# Replacements in a minibinder against a YdhG-like protein

The starting design was a 67-residue helical minibinder, directed at a YdhG-like domain-containing protein from Aerococcaceae.

Target sequence: MSQKFKPTGQAVEAYIESLASKKKQEESRVLVKLFEEVSSYPAKIWYPGIIGFGQYNYQTPAGREGVSTLVAFAPRQARFALYLAEDFPERAELLAQLGKHKQGKMCIYVNKLADIRLDILKQMIQASLEYTVQKNNLSL

Starting design: ESKKERLQKLAERIMKYDDKVGDTDDPTTVRLIAEASALFLEITGKKVTDLYGDDAIFLIQELNDYD

Computed backbone of the complex, before any changes:
């Protein structure tokens, strides 16, 4: 079975324009700018409809190679899903300051940007990115 | 179809359905997550919880890394 989590080549602006809500489109553009500024990588669409920033290769314990993005978010109809590292040291402290959110197995969910402090999110993106770079010994 | 293919399709259903409904307490969402967790346990021997919406992508990534 082929791996499906990878860049799709879809145009980011076209994807954002496909979102049903103008508010979701506007908020997605704010997040793209924020993630691009912090990460220094351009936004790219990853399957399934994830806006990712940066790319790196990794090896599984079995020696297989995979590819992932450094940080990402997905604009969904009900909320934004934030793809940040699960275990960076500052995570719990920053989440306590972030504002209204829900934590899942790997994602942090935010209903709307007005519910959170973007300055805290910026710190979370930076900390997550630095952690992933260090943990995987990346030369980015 | 294999168990891995079934789980991948189920993960996609969870993501698609959650995007439409957006309620983690919805009976269908709860049932789909339970089915996915059971199948993941069958395949990997690992228990997983909190598979809300986009968390289901964890199943796809973990299966791609699983030997």
């Amino acid at each position: 079975m082929s791996q499906k989590f990878k860049p799709t080549g879809q145009a980011v602006e076209a994807y954002i324009e496909s979102l049903a809500s103008k508010k979701k489109q506007e908020e997605s553009r704010v997040l793209v700018k924020l993630f691009e500024e912090v990460s220094s990588y351009p936004a790219k669409i990853w399957y399934p409809g994830i806006i990712g920033f940066g790319q790196y290769n990794y090896q599984t314990p079995a020696g297989r190679e995979g590819v992932s993005t450094l940080v990402a978010f997905a604009p969904r109809q009900a909320r934004f899903a934030l793809y940040l590292a699960e275990d960076f040291p500052e995570r719990a402290e920053l989440l306590a300051q972030l504002g209204k959110h829900k934590q899942g197995k790997m994602c942090i969910y935010v209903n709307k940007l007005a519910d959170i402090r973007l300055d805290i999110l910026k710190q979370m993106i930076q900390a997550s990115l630095e952690y992933t770079v260090q943990k995987n010994n990346l030369s980015l | 179809e294999s168990k891995k293919e079934r789980l991948q399709k189920l993960a996609e259903r969870i993501m698609k359905y959650d995007d439409k409904v957006g309620d983690t307490d919805d009976p269908t969402t709860v049932r789909l997550i339970a089915e996915a967790s059971a199948l993941f346990l069958e395949i990997t021997g690992k228990k997983v919880t909190d598979l809300y919406g986009d968390d289901a992508i964890f199943l796809i990534q973990e299966l791609n890394d699983y030997d």

All structures and outcomes were computed, not measured, with each effect judged by comparing predicted interfaces.

The binder sat on several target strands and their neighboring loops. On its first helix, E12 and M15 met target Y47 and P48, while D18 and D19 reached target R79, R76 and Q77. The binder loop carrying D50, L51 and Y52 lay along the target's K102–C107 loop. The third helix presented D54, D55, I57 and F58 to that loop and the region around target Y83, and the binder's C-terminal end reached target Y58, T60 and R64.

## Round 1: E62Q

The predicted affinity of the E62Q variant came out ahead of the starting design. Position 62, on the binder's third helix, had no steady target contact as either glutamate or glutamine. Elsewhere, binder T24 and D67 lost their packing against target K102 and R64, respectively. The replacement removed a negative charge, but the contacts did not explain the gain. This variant became the current lead.

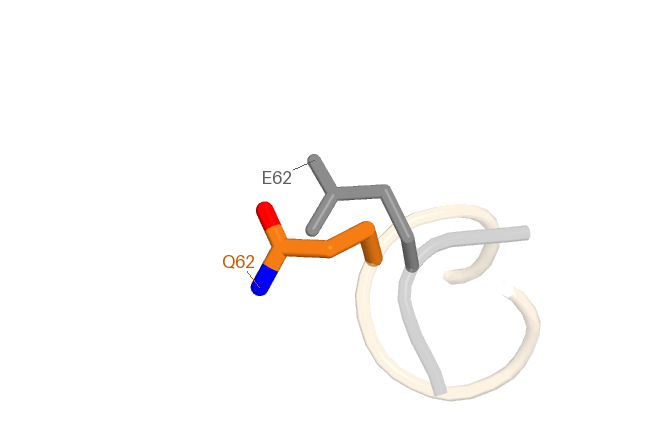
E62Q, with no target residue near enough to draw; close-ups show the old side chain in gray, the new one in orange and target residues in blue. Dashes in these pictures mark polar contacts in a single prediction; the text follows the consensus of the predictions, so the two can differ.

## Round 2: Y66M

After Y66M, the modelled interface was plausibly as stable as before. Near the binder's C-terminus, tyrosine had only grazed target R64, and methionine only grazed target A62. Neither side chain appeared to contribute much, and the current lead was kept.

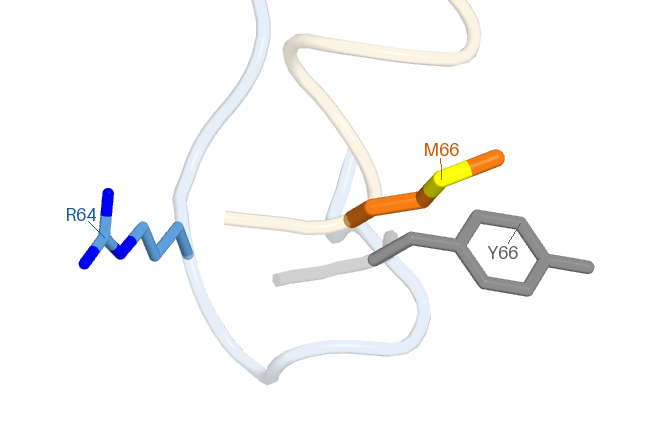
Y66M beside target R64.

## Round 3: Q61M/Y66M

Q61M/Y66M gave a better predicted binder. On the third helix, Q61 had merely brushed target F5, S68 and M106, whereas M61 packed against F5 and M106. Binder Q8, L63 and N64 also gained contacts with the target's N-terminal residues. Since Y66M alone had been neutral, the gain probably came from M61, whose flexible, nonpolar side chain suited its hydrophobic neighbors. Both replacements were carried forward.

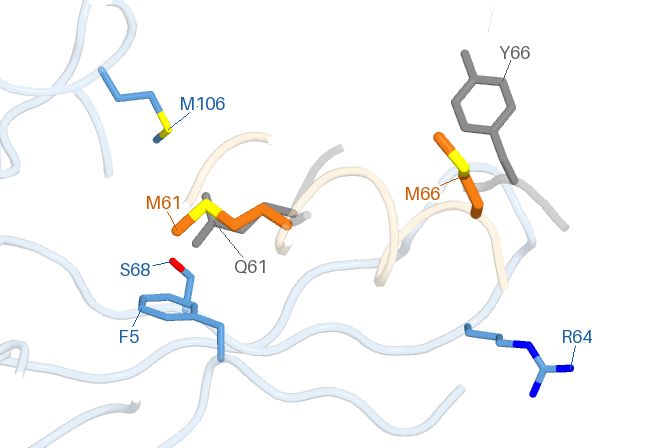
Q61M and Y66M with target F5, R64, S68 and M106.

## Round 4: D54R

The predicted affinity of the D54R variant fell far behind the current lead. Binder D54, on the third helix, had formed a salt bridge with target R76 and a hydrogen bond with Y83, while packing against A81 and Y109. With arginine, no reliable binding pose emerged. A long, positive side chain beside target R76 likely brought both repulsion and crowding.

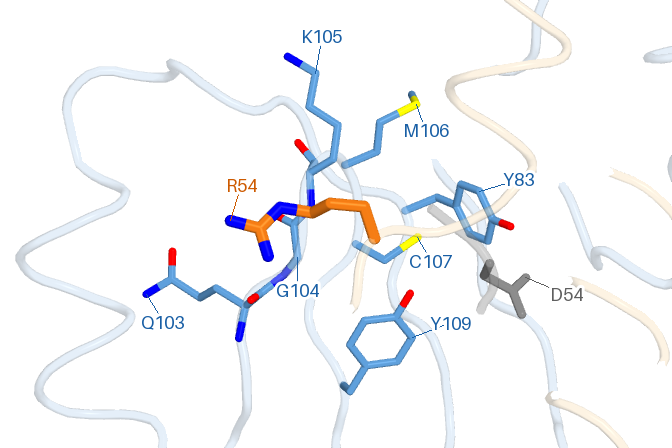
D54R, laid onto the earlier design's pose, with target Y83, Q103–C107 and Y109.

## Round 5: D55E/D65N

The modelled interface after D55E/D65N was plausibly less stable. Binder D55, also on the third helix, had hydrogen-bonded to the backbone of target K105, M106 and C107, and to Y109. Glutamate kept these bonds. Farther along the helix, N65 lost the aspartate's hydrogen bond to target Y58 and only skimmed Y58 and T60. This round could not separate the two effects, and neither replacement was kept.

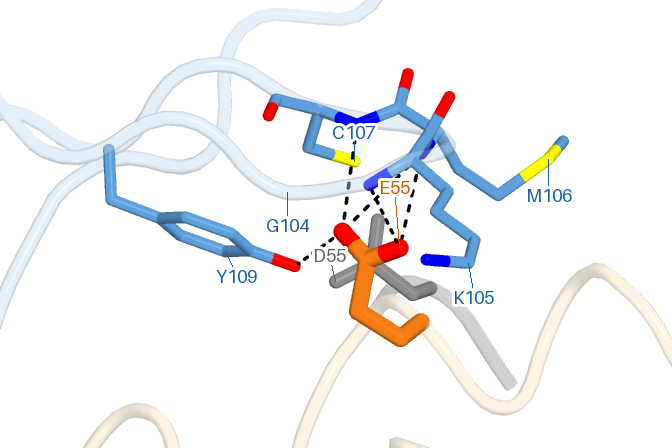
D55E with target G104–C107 and Y109.

## Round 6: Y52T/D55E

Y52T/D55E gave a much worse predicted binder. In the binder loop, Y52 had rested against target K102 and G104; the smaller threonine contacted only Y109. Binder E55 still bonded to the target loop's backbone but lost its hydrogen bonds with Y109, and the pose shifted. Either the missing ring or the longer acid could have contributed.

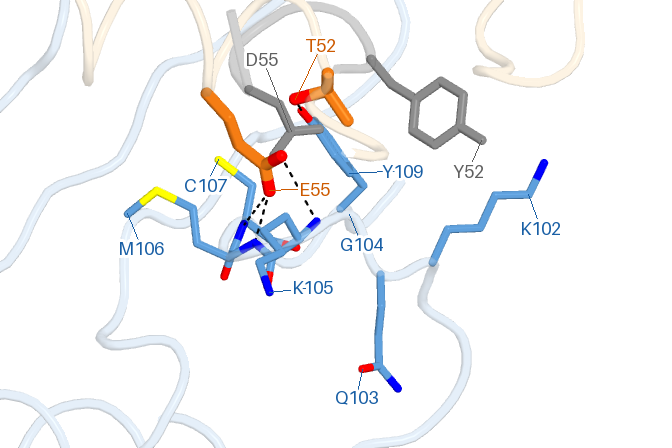
Y52T and D55E with target K102–C107 and Y109.

## Round 7: D55E

With D55E alone, predicted affinity came out far behind the current lead. Glutamate retained the bonds to the target's K105–C107 backbone, although its own backbone no longer bonded to Y109. Binder E12 also lost packing against target Y47, and D19 lost its bond to Q77.

All the variants containing E55 had fared worse, suggesting that this site needed aspartate's short reach as well as its charge. The contacts did not clearly explain why the penalty was smaller alongside D65N.

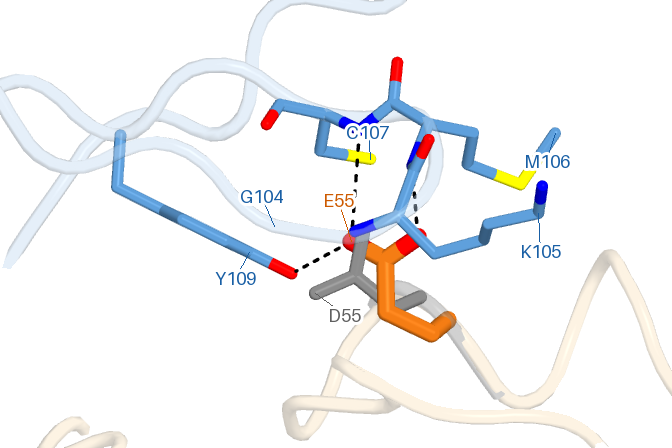
D55E on its own, with target G104–C107 and Y109.

## Round 8: F58M

F58M left the modelled interface plausibly less stable. On the binder's third helix, phenylalanine had packed against target K105 and M106. Methionine kept M106 and reached F5 and Y83, but left K105, and the salt bridge between binder E12 and target K4 disappeared. The flat, rigid ring may have supported the target loop better than a flexible chain.

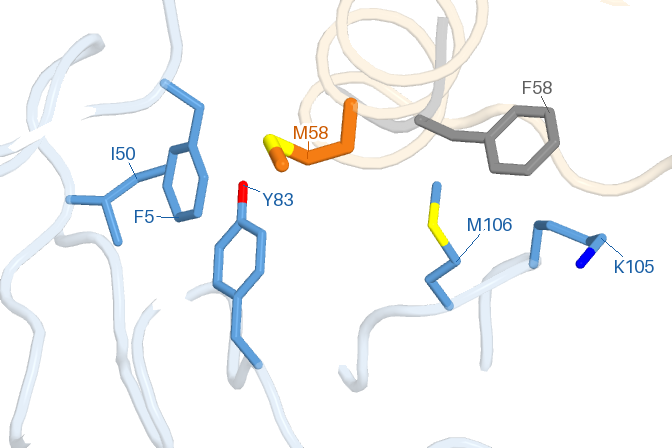
F58M with target F5, I50, Y83, K105 and M106.

## Round 9: D19Q/D67H

D19Q/D67H yielded a worse predicted binder. On the first helix, Q19 still packed against target R76 but lost the aspartate's hydrogen bond to the Q77 backbone. At the binder's C-terminus, H67 packed against target R64 in place of a backbone hydrogen bond. Both replacements removed an acid near an arginine, a possible cost that could not be assigned to either alone.

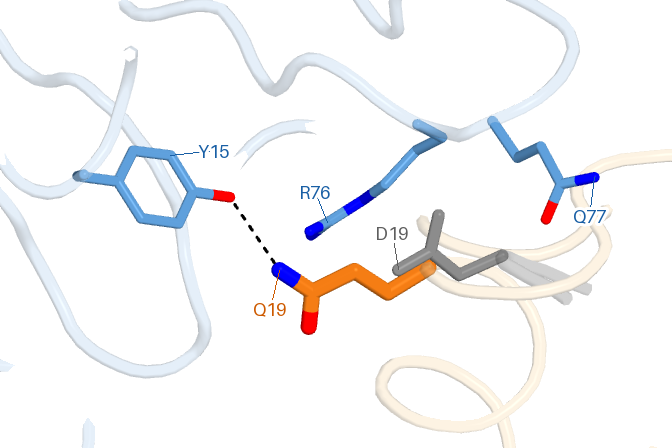
D19Q with target Y15, R76 and Q77.

## Round 10: D67Y

Set against the current lead, the D67Y variant came out behind in predicted affinity. The terminal residue kept its backbone hydrogen bond to target R64, while binder E12, L63 and N64 lost packing against target Y47, M1 and Q3, respectively. The local contacts did not explain the decline, though a negative charge near R64 may have been useful.

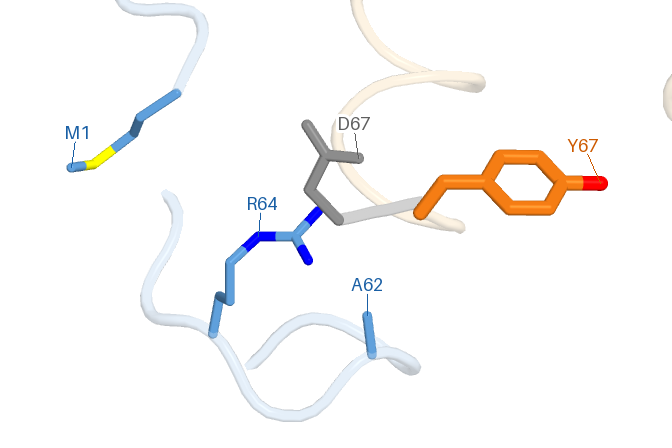
D67Y with target M1, A62 and R64.

## Round 11: L51I

The modelled interface after L51I was plausibly just as stable. Leucine and isoleucine both packed against target K105 from the binder loop, so this contact seemed indifferent to where the side chain branched. The current lead retained leucine.

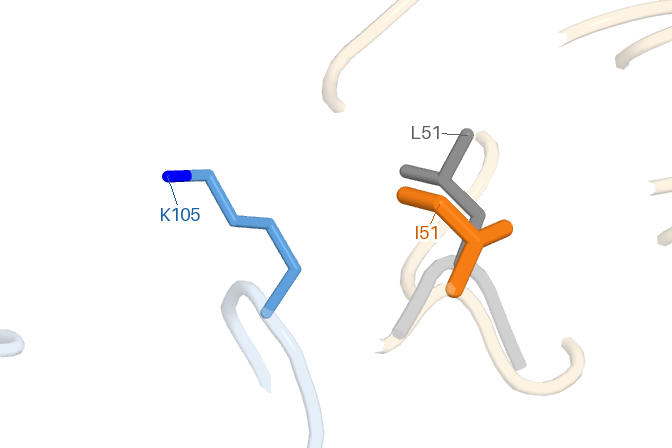
L51I beside target K105.

## Round 12: L63R

L63R produced a worse predicted binder. Leucine, on the third helix, had packed against target M1, whereas arginine hardly reached target S2. Binder Q8 changed partners along the target's N-terminus, and E12 lost its salt bridge to target K4. Exchanging a nonpolar side chain for a positive one may have unsettled this edge of the interface.

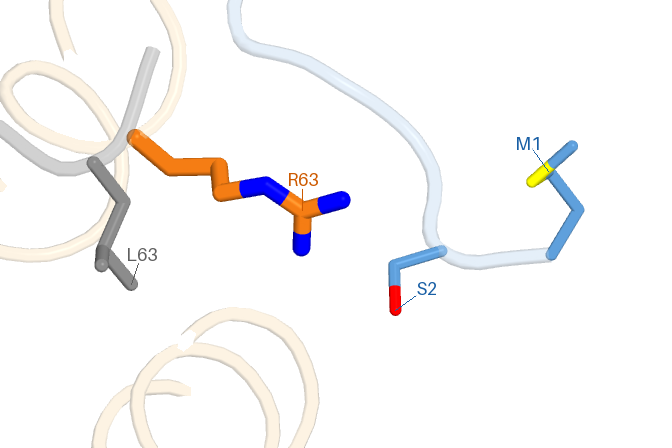
L63R with target M1 and S2.

## Round 13: D65Y

The predicted affinity of the D65Y variant came out even with the current lead. Binder D65 had hydrogen-bonded to target Y58 and packed against Y58 and T60. Tyrosine gave up the bond and packed against target Y58 and P61. Either the new packing compensated or the bond mattered little. The replacement was not adopted.

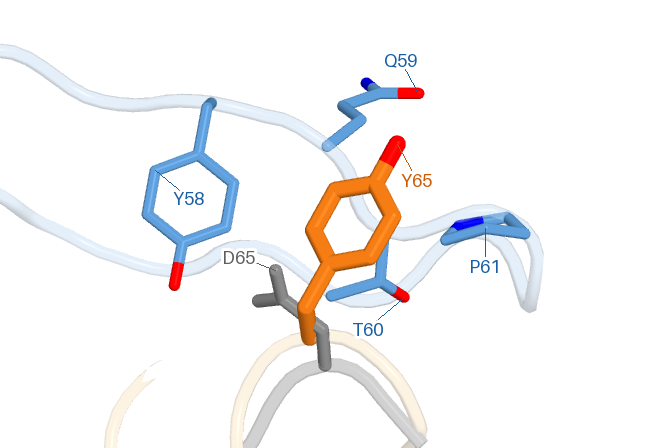
D65Y with target Y58, Q59, T60 and P61.

## Round 14: D54T

After D54T, the modelled interface was plausibly far less stable. Threonine still touched target R76 and hydrogen-bonded to Y109, but the salt bridge to R76 and the side-chain bond to Y83 were gone. A small neutral residue had now fared badly here, as had a large positive one, which pointed to a need for the carboxylate itself.

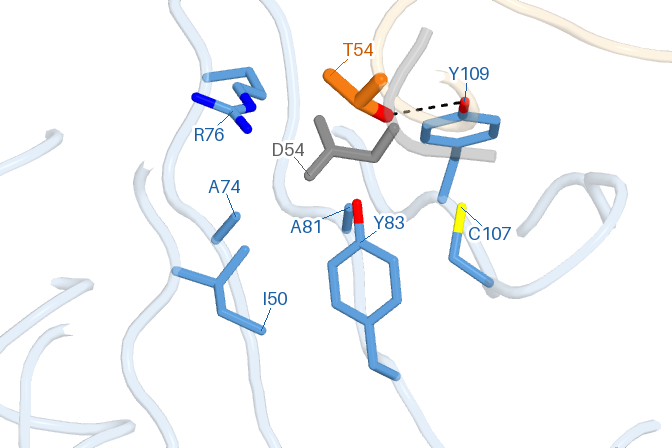
D54T with target I50, A74, R76, A81, Y83, C107 and Y109.

## Round 15: D65Q

D65Q made no appreciable change in predicted binding. Glutamine packed against target Y58 without hydrogen-bonding to it, and binder D67 gained a bond to target T60. Together with D65Y, this suggested that position 65 needed neither its charge nor its hydrogen bond. The current lead stood.

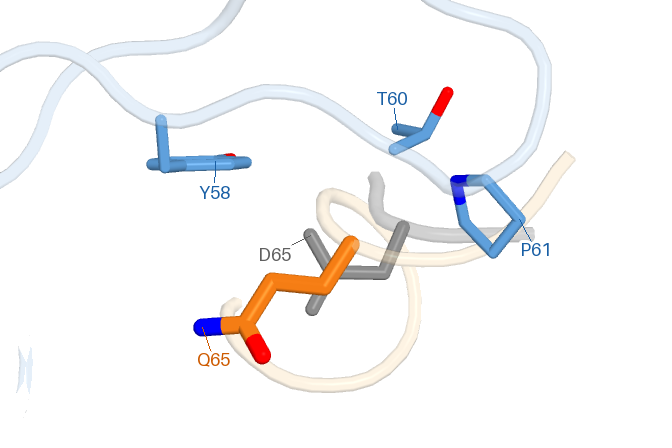
D65Q with target Y58, T60 and P61.

## Round 16: T24L

The T24L variant came out ahead of the current lead in predicted affinity. In the loop after the binder's first helix, threonine had hydrogen-bonded to target K102. Leucine instead packed against both R79 and K102, and binder K20 gained a backbone hydrogen bond to target Q77. Arginine and lysine have long aliphatic stems beneath their charged tips, and covering these probably outweighed the lost polar contact. T24L was carried forward.

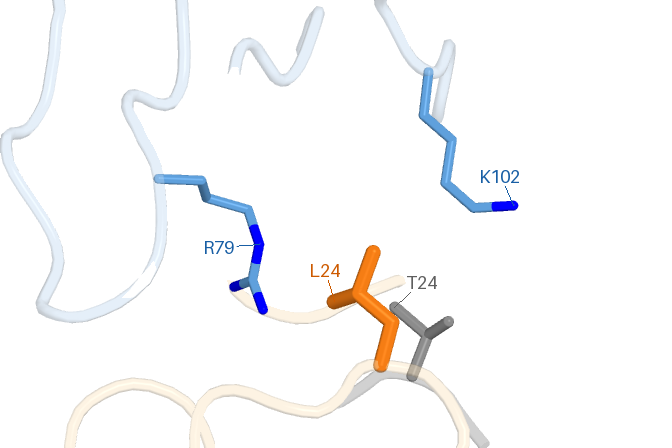
T24L with target R79 and K102.

## The resulting design

The best design overall carried T24L/Q61M/E62Q/Y66M. It was predicted to bind far better than the starting design, with a confidently modelled interface.

Final design: ESKKERLQKLAERIMKYDDKVGDLDDPTTVRLIAEASALFLEITGKKVTDLYGDDAIFLIMQLNDMD

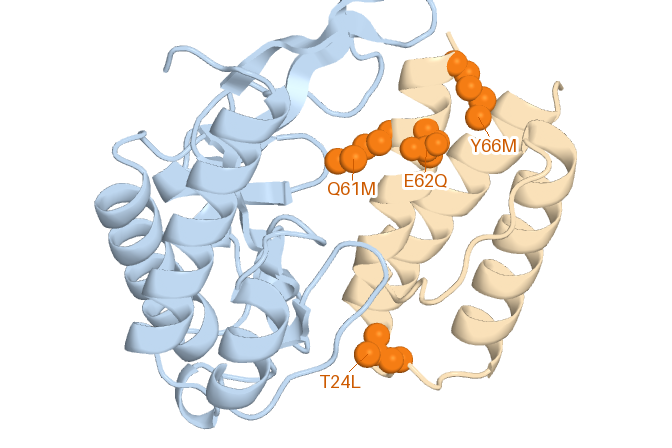
The whole final complex, with the target in pale blue, the binder in pale orange and side chains that differ from the start as orange spheres.

## What this target wants from a binder

The predictions favored an interface anchored by binder D54 and D55. Position 54 needed a carboxylate facing target R76 and Y83, and position 55 needed a short one against the K105–C107 backbone and Y109. Charge reversal or neutralization at 54, and lengthening at 55, were the changes most worth avoiding.

Around that anchor, the predictions favored nonpolar packing: binder F58 on target K105 and M106, M61 on F5 and M106, and L24 along the stems of R79 and K102. They also preferred glutamine to glutamate at binder position 62, for reasons the contacts left unclear. Binder Y52 and D19 seemed prudent to retain, although neither was replaced alone.

Binder positions 51, 65 and 66 tolerated the single replacements tried. The edges were not entirely free, however: the predictions favored leucine over arginine at 63, and aspartate over tyrosine at 67, near target R64.